Client: The target is a bacterial glutathione peroxidase: MLPDIPLKRLDGREENIMDYAGKLLVAVNVASKCGFTSQYQELQSLYEEFRGNDFEILAFPCNQFGGQEPGSSEQIGQFCKTNYGVSFPIFKKVDVNGSNAHPLFNYLKSATPGILGTEAIKWNFTKFLIGRDGIPVNRFASATTPKSMRTDIQKLL

The starting minibinder is: VDISGYSPLEKRLYAELYEHVQVFAPMAETPEARRILDRMRRAAYDLDVDEFYRLMSRLERALQ

Predicted complex (target, then binder):
Amino acid sequence: MLPDIPLKRLDGREENIMDYAGKLLVAVNVASKCGFTSQYQELQSLYEEFRGNDFEILAFPCNQFGGQEPGSSEQIGQFCKTNYGVSFPIFKKVDVNGSNAHPLFNYLKSATPGILGTEAIKWNFTKFLIGRDGIPVNRFASATTPKSMRTDIQKLL
Amino acid sequence: VDISGYSPLEKRLYAELYEHVQVFAPMAETPEARRILDRMRRAAYDLDVDEFYRLMSRLERALQ
Repeated sequence: MLPDIPLKRLDGREENIMDYAGKLLVAVNVASKCGFTSQYQELQSLYEEFRGNDFEILAFPCNQFGGQEPGSSEQIGQFCKTNYGVSFPIFKKVDVNGSNAHPLFNYLKSATPGILGTEAIKWNFTKFLIGRDGIPVNRFASATTPKSMRTDIQKLL
Repeated sequence: VDISGYSPLEKRLYAELYEHVQVFAPMAETPEARRILDRMRRAAYDLDVDEFYRLMSRLERALQ
């Protein structure tokens, strides 16, 4: 079951992660100036492929890795739309590690730790797959492409 | 590189780190970028996760 965690969209609109109850979810920390930023293209492709099956991608800009997301909400939104035609939800910039980490990422990190059991997120474009029951099932490192997650997504639709 | 002596968990960690090396390898076209990438390969082999990601941050700056 998804926890009661507030979310805020780039435009300031308030949501809750519970609003996505019953959907298969991918949560991902993102950045506009990263070597992995082209993964936005594959994320959009996955979204378009599976959107008819109660599938959602939730993108969270984060500046904690290399300072690669310095822009304002407006700049981030324009970048995503202009360069990649992103139509899945994008939220206000968050921290994912440290004492100010967004509660959603604390939940995700503790439920699906990395190899060797460490919780910390290591870089931009770390992906978390969350089952329809709201239980995180897997974490995927930055270099693992969204396309390669396709089989894992199909198994849980 | 010979990782046959690694445990199954160590092999998985090495593979995960090395996937990052594969992403950056075609982008490393300067001597500086190539040197950093070589250090990343060593860090992956050594399973030194903190050094690996420190070097990856340095590589991305060098590629800008």

Consultant: All structures and binding effects discussed here are predicted by computation, not measured in a laboratory.

Client: What does V23Y+S57G do to the binder?

Consultant: Predicted binding is much stronger, and this candidate becomes the reference. Y23 keeps valine's contact with target F36 and also reaches target A143, while G57 largely gives up serine's contact with target W123. The larger ring may fill space better, but either substitution could contribute.

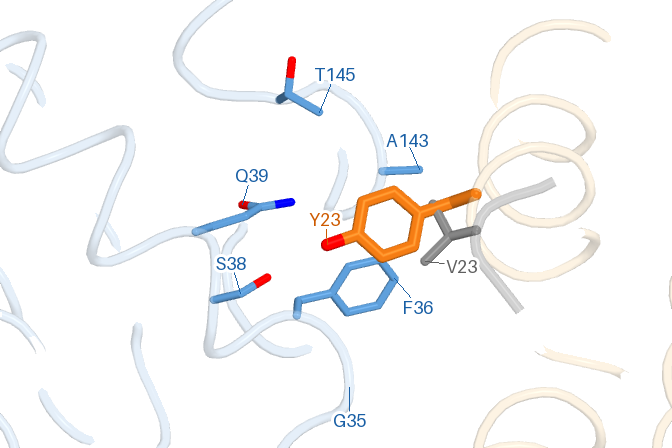
V23Y, with the old side chain gray, the new one orange, and target residues including F36, Q39 and A143 blue. The close-ups each come from a single predicted structure, whose polar contacts are dashed; only those that persist from model to model count as bonds in the text.

Client: What about L9F+E16V on that reference?

Consultant: It scores far below. F9 adds target I115 to leucine's contact with target L116, but V16 only grazes target I115 and A141, where glutamate rests. Valine may be too short.

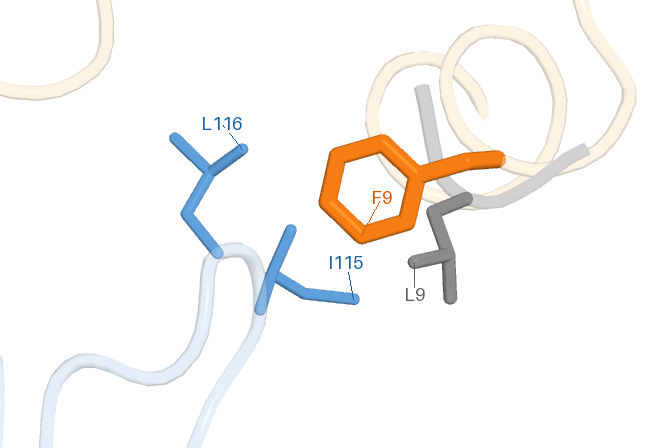
L9F beside target I115 and L116.

Client: And E10I+E60K?

Consultant: This is a far poorer predicted binder, with no reliable placement. Binder E10 has no stable target contact, whereas E60 hydrogen-bonds to target Q68, W123 and the G35 backbone. Lysine cannot accept hydrogen bonds, which may disrupt that network.

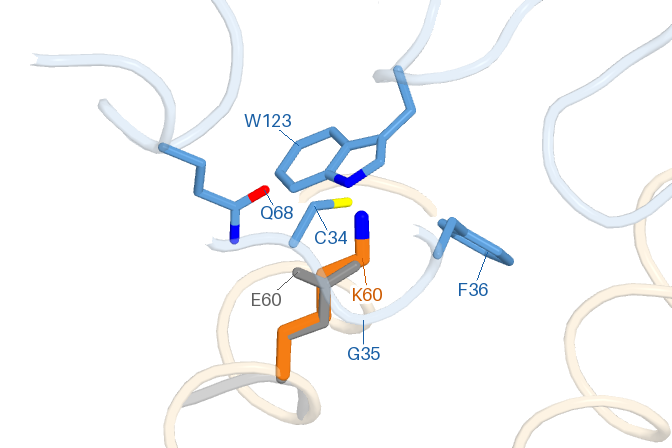
E60K overlaid on the earlier pose, near target G35, Q68 and W123.

Client: How does E19F+E60S fare?

Consultant: Predicted binding is much weaker. F19 trades a hydrogen bond to target T144 for contact with target A143. S60 still bonds to target G35 and Q68 but loses W123. Either loss could matter, despite a new bond from binder Q64 to the target's K33 backbone.

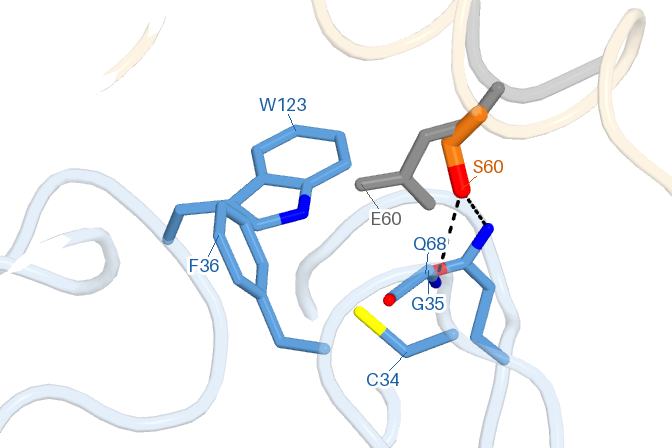
E60S near target G35, Q68 and W123.

Client: What happens with Y53W+E60Q?

Consultant: The pair is predicted to stabilize the complex and is carried forward. W53 lies against target K122 and W123, as tyrosine does. Q60 keeps the bond to the target's G35 backbone and touches Q68 and W123 without hydrogen bonds. Binder E19 and H20 gain contacts with target A143 and S142 respectively, while binder V49 loosens from K122. These shifts do not clearly explain the gain.

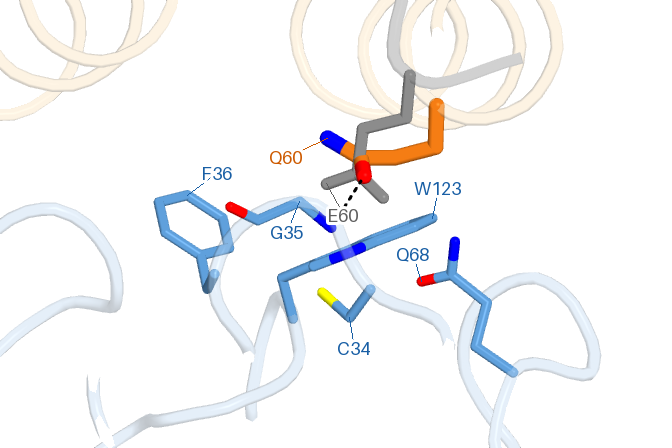
E60Q with target G35, Q68 and W123.

Client: And P31A+V49E?

Consultant: It scores above the reference and replaces it. Binder position 31 makes no lasting target contact either way. Where V49 only brushes target K122, E49 forms a salt bridge, so pairing opposite charges is the likely explanation, though it is not isolated.

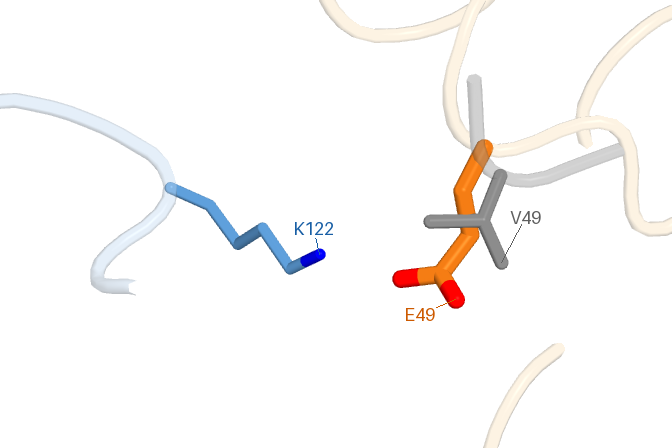
V49E beside target K122.

Client: What does Q22E+W53Y do?

Consultant: It is predicted to be harmless, scoring about the same, so the reference stays. Binder position 22 remains off the interface, and either ring at 53 rests on target K122 and W123.

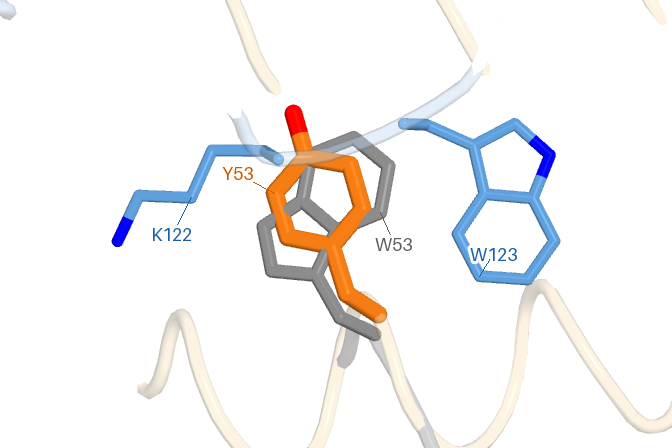
W53Y with target K122 and W123.

Client: How about E19L+F24N?

Consultant: That is predicted to destabilize the complex greatly. L19 touches target A143 just as glutamate does. F24 covers target G35 and F36, but the smaller, polar N24 hardly reaches F36, suggesting that this patch needs hydrophobic cover.

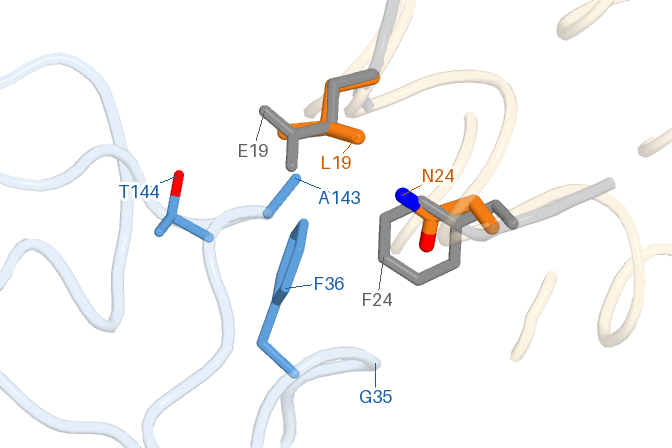
E19L+F24N near target G35, F36, A143 and T144.

Client: And R12N+W53E?

Consultant: It scores far below the reference, and its position on the target is uncertain. The substitutions remove the arginine touching target I115 and the ring against target K122 and W123. Both replacements are smaller and probably offer less packing surface.

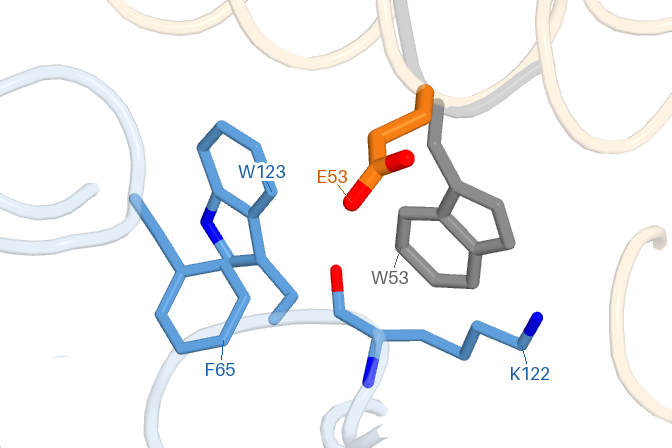
W53E near target F65, K122 and W123.

Client: What comes of L9F+F24N?

Consultant: Predicted binding is far weaker, without a dependable pose. Binder L9 only skims target I115 and L116, while F24 sits on target G35 and F36. Losing that ring is a plausible cause, although L9F also appears in an earlier poor candidate.

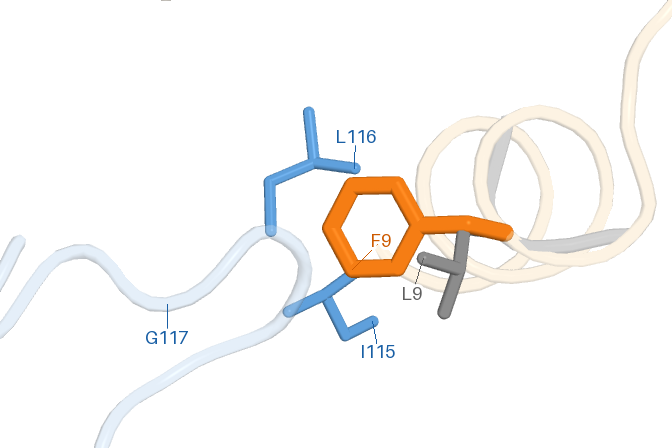
L9F overlaid on the earlier pose, beside target I115, L116 and G117.

Client: How does W53D+Q64W compare?

Consultant: It is a much poorer predicted binder. D53 forms a salt bridge with target K122 but leaves W123. W64 touches target K33 and bonds to its backbone, where glutamine scarcely reaches. Meanwhile, binder Y23 loses a hydrogen bond to target Q39, and binder M56 loses target F36. The new contacts apparently cannot repay these losses.

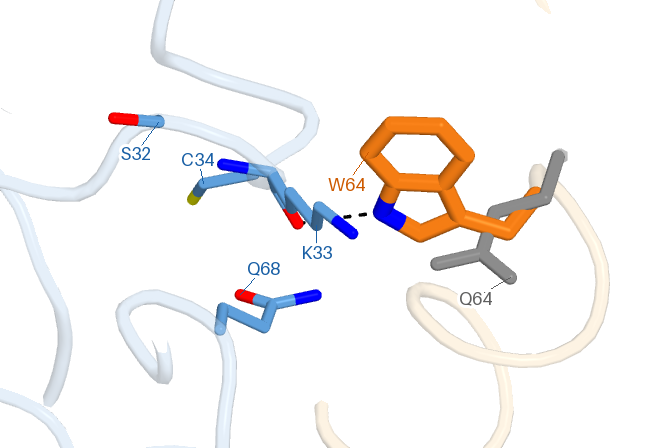
Q64W near target K33 and Q68.

Client: What about E16F+E19F?

Consultant: The pair is predicted to be very harmful, and no trustworthy pose emerges. In the reference, E16 meets target I115 and A141, and E19 meets target A143. Two rigid rings may fit poorly where flexible glutamates lie.

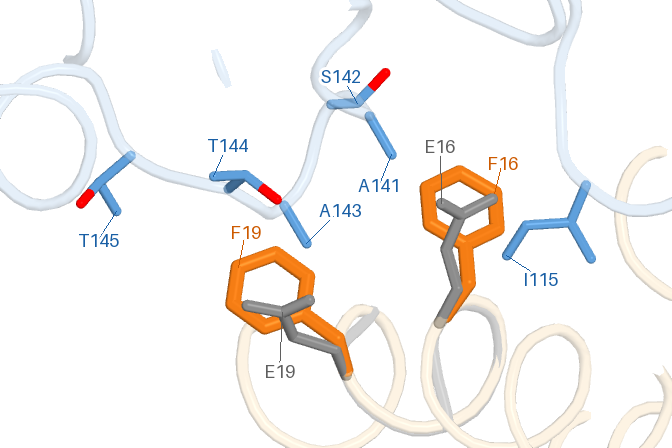
E16F+E19F overlaid on the earlier pose, near target I115, A141 and A143.

Client: And W53Y+A62V?

Consultant: Predicted binding is essentially unchanged, and the reference stays. Binder position 62 has no regular target contact before or after, and Y53 preserves the packing on target K122 and W123. Tyrosine again seems an adequate stand-in.

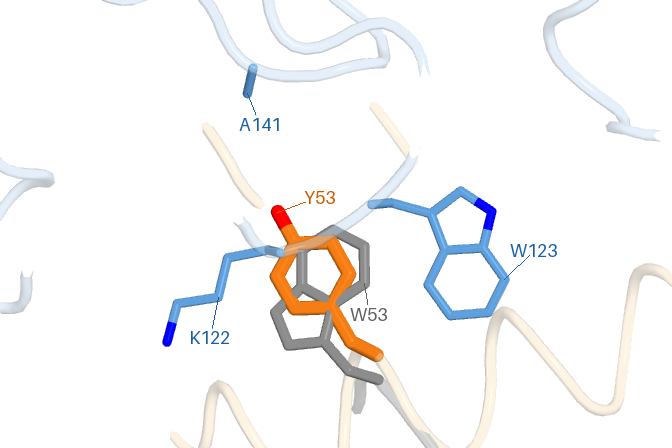
W53Y beside target K122, W123 and A141.

Client: What does L9M+W53Q give?

Consultant: It scores far below the reference. M9 makes firmer contact with target L116 than leucine does. Q53 touches target K122 and bonds to its backbone but, like aspartate, misses target W123. That suggests the ring's contact with W123 matters.

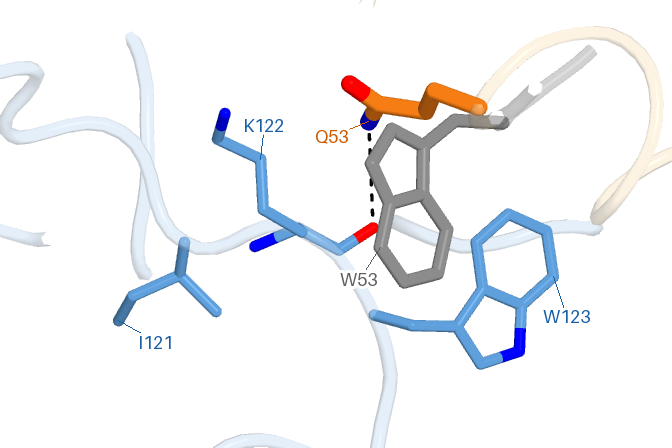
W53Q near target I121, K122 and W123.

Client: How about Y23V+G57S?

Consultant: Predicted binding is weaker. V23 keeps target F36 but loses A143 and the hydrogen bond to Q39, and binder M56 slips off F36. S57 regains contact with target W123. This reversal supports the Y23 and G57 pair without separating their effects.

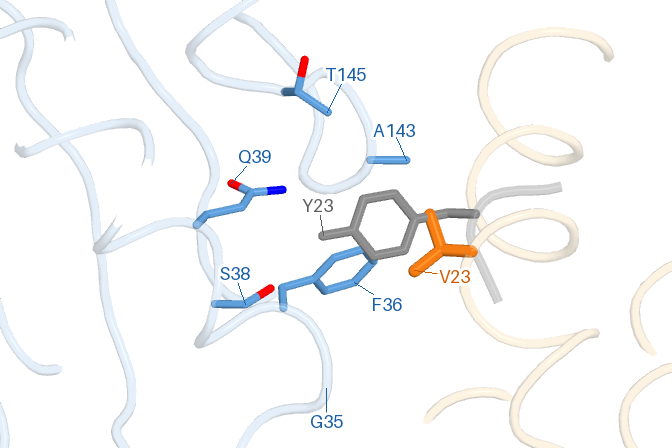
Y23V with target F36, Q39 and A143.

Client: And E16I+G57L?

Consultant: It is a poorer predicted binder. I16 retains target I115 but loses A141, while L57 presses against target W123, which glycine hardly meets. Lost reach at 16 or added bulk at 57 could be responsible.

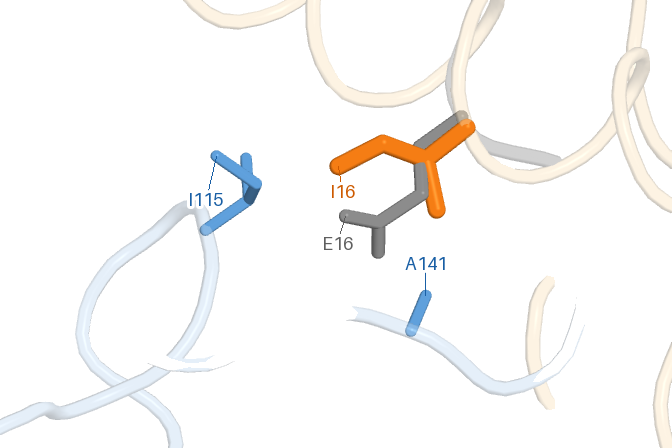
E16I beside target I115 and A141.

Client: What happens with L9W+L13S?

Consultant: It is predicted to be harmful. W9 settles onto target L116, but the small, polar S13 mostly loses leucine's contact there, and binder R12 leaves target I115. Bulk at 9 seems not to compensate.

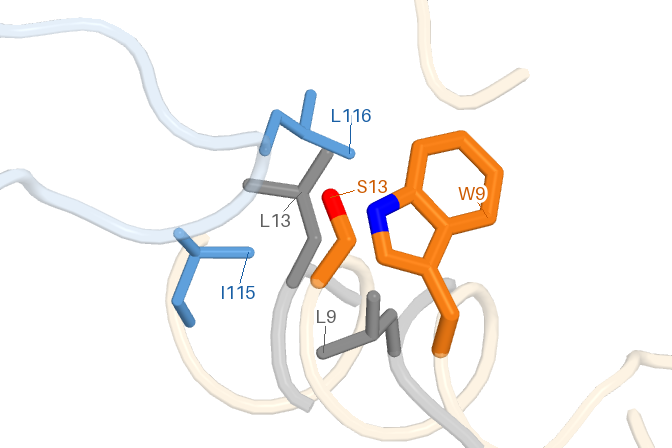
L9W+L13S near target I115 and L116.

Client: Which design is best overall?

Consultant: The one carrying V23Y+P31A+V49E+Y53W+S57G+E60Q, a far better predicted binder than the start, with a confidently modelled interface: VDISGYSPLEKRLYAELYEHVQYFAPMAETAEARRILDRMRRAAYDLDEDEFWRLMGRLQRALQ

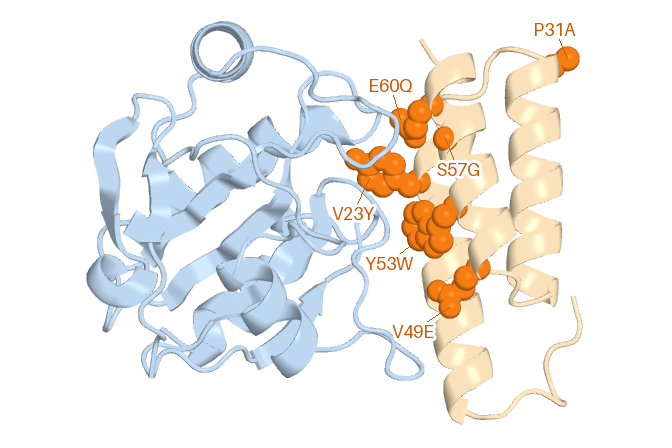
The final complex, with the target pale blue, the binder pale orange, and side chains that differ from the start as orange spheres.

Client: What does this target want from a binder?

Consultant: On the binder's first helix, the predictions favor aromatic Y23 and F24 around target F36, with H20 hydrogen-bonding to the target's A143 backbone. They also favor keeping hydrophobic L13 against target L116, and long, flexible R12, E16 and E19 along target I115, A141 and A143.

On the third helix, they favor acidic E49 beside target K122, tryptophan or tyrosine at 53 against target K122 and W123, and M56 spanning target F36 and W123. Glycine is retained at 57, and glutamine at 60 bonds to the target's G35 backbone while staying in touch with W123, as glutamate also does.

They disfavor candidates with nonaromatic polar residues at binder positions 13, 24 or 53, hydrophobic replacements at 16 or 19, and lysine or serine at 60. Because the substitutions come in pairs, each of these single-position preferences remains an inference.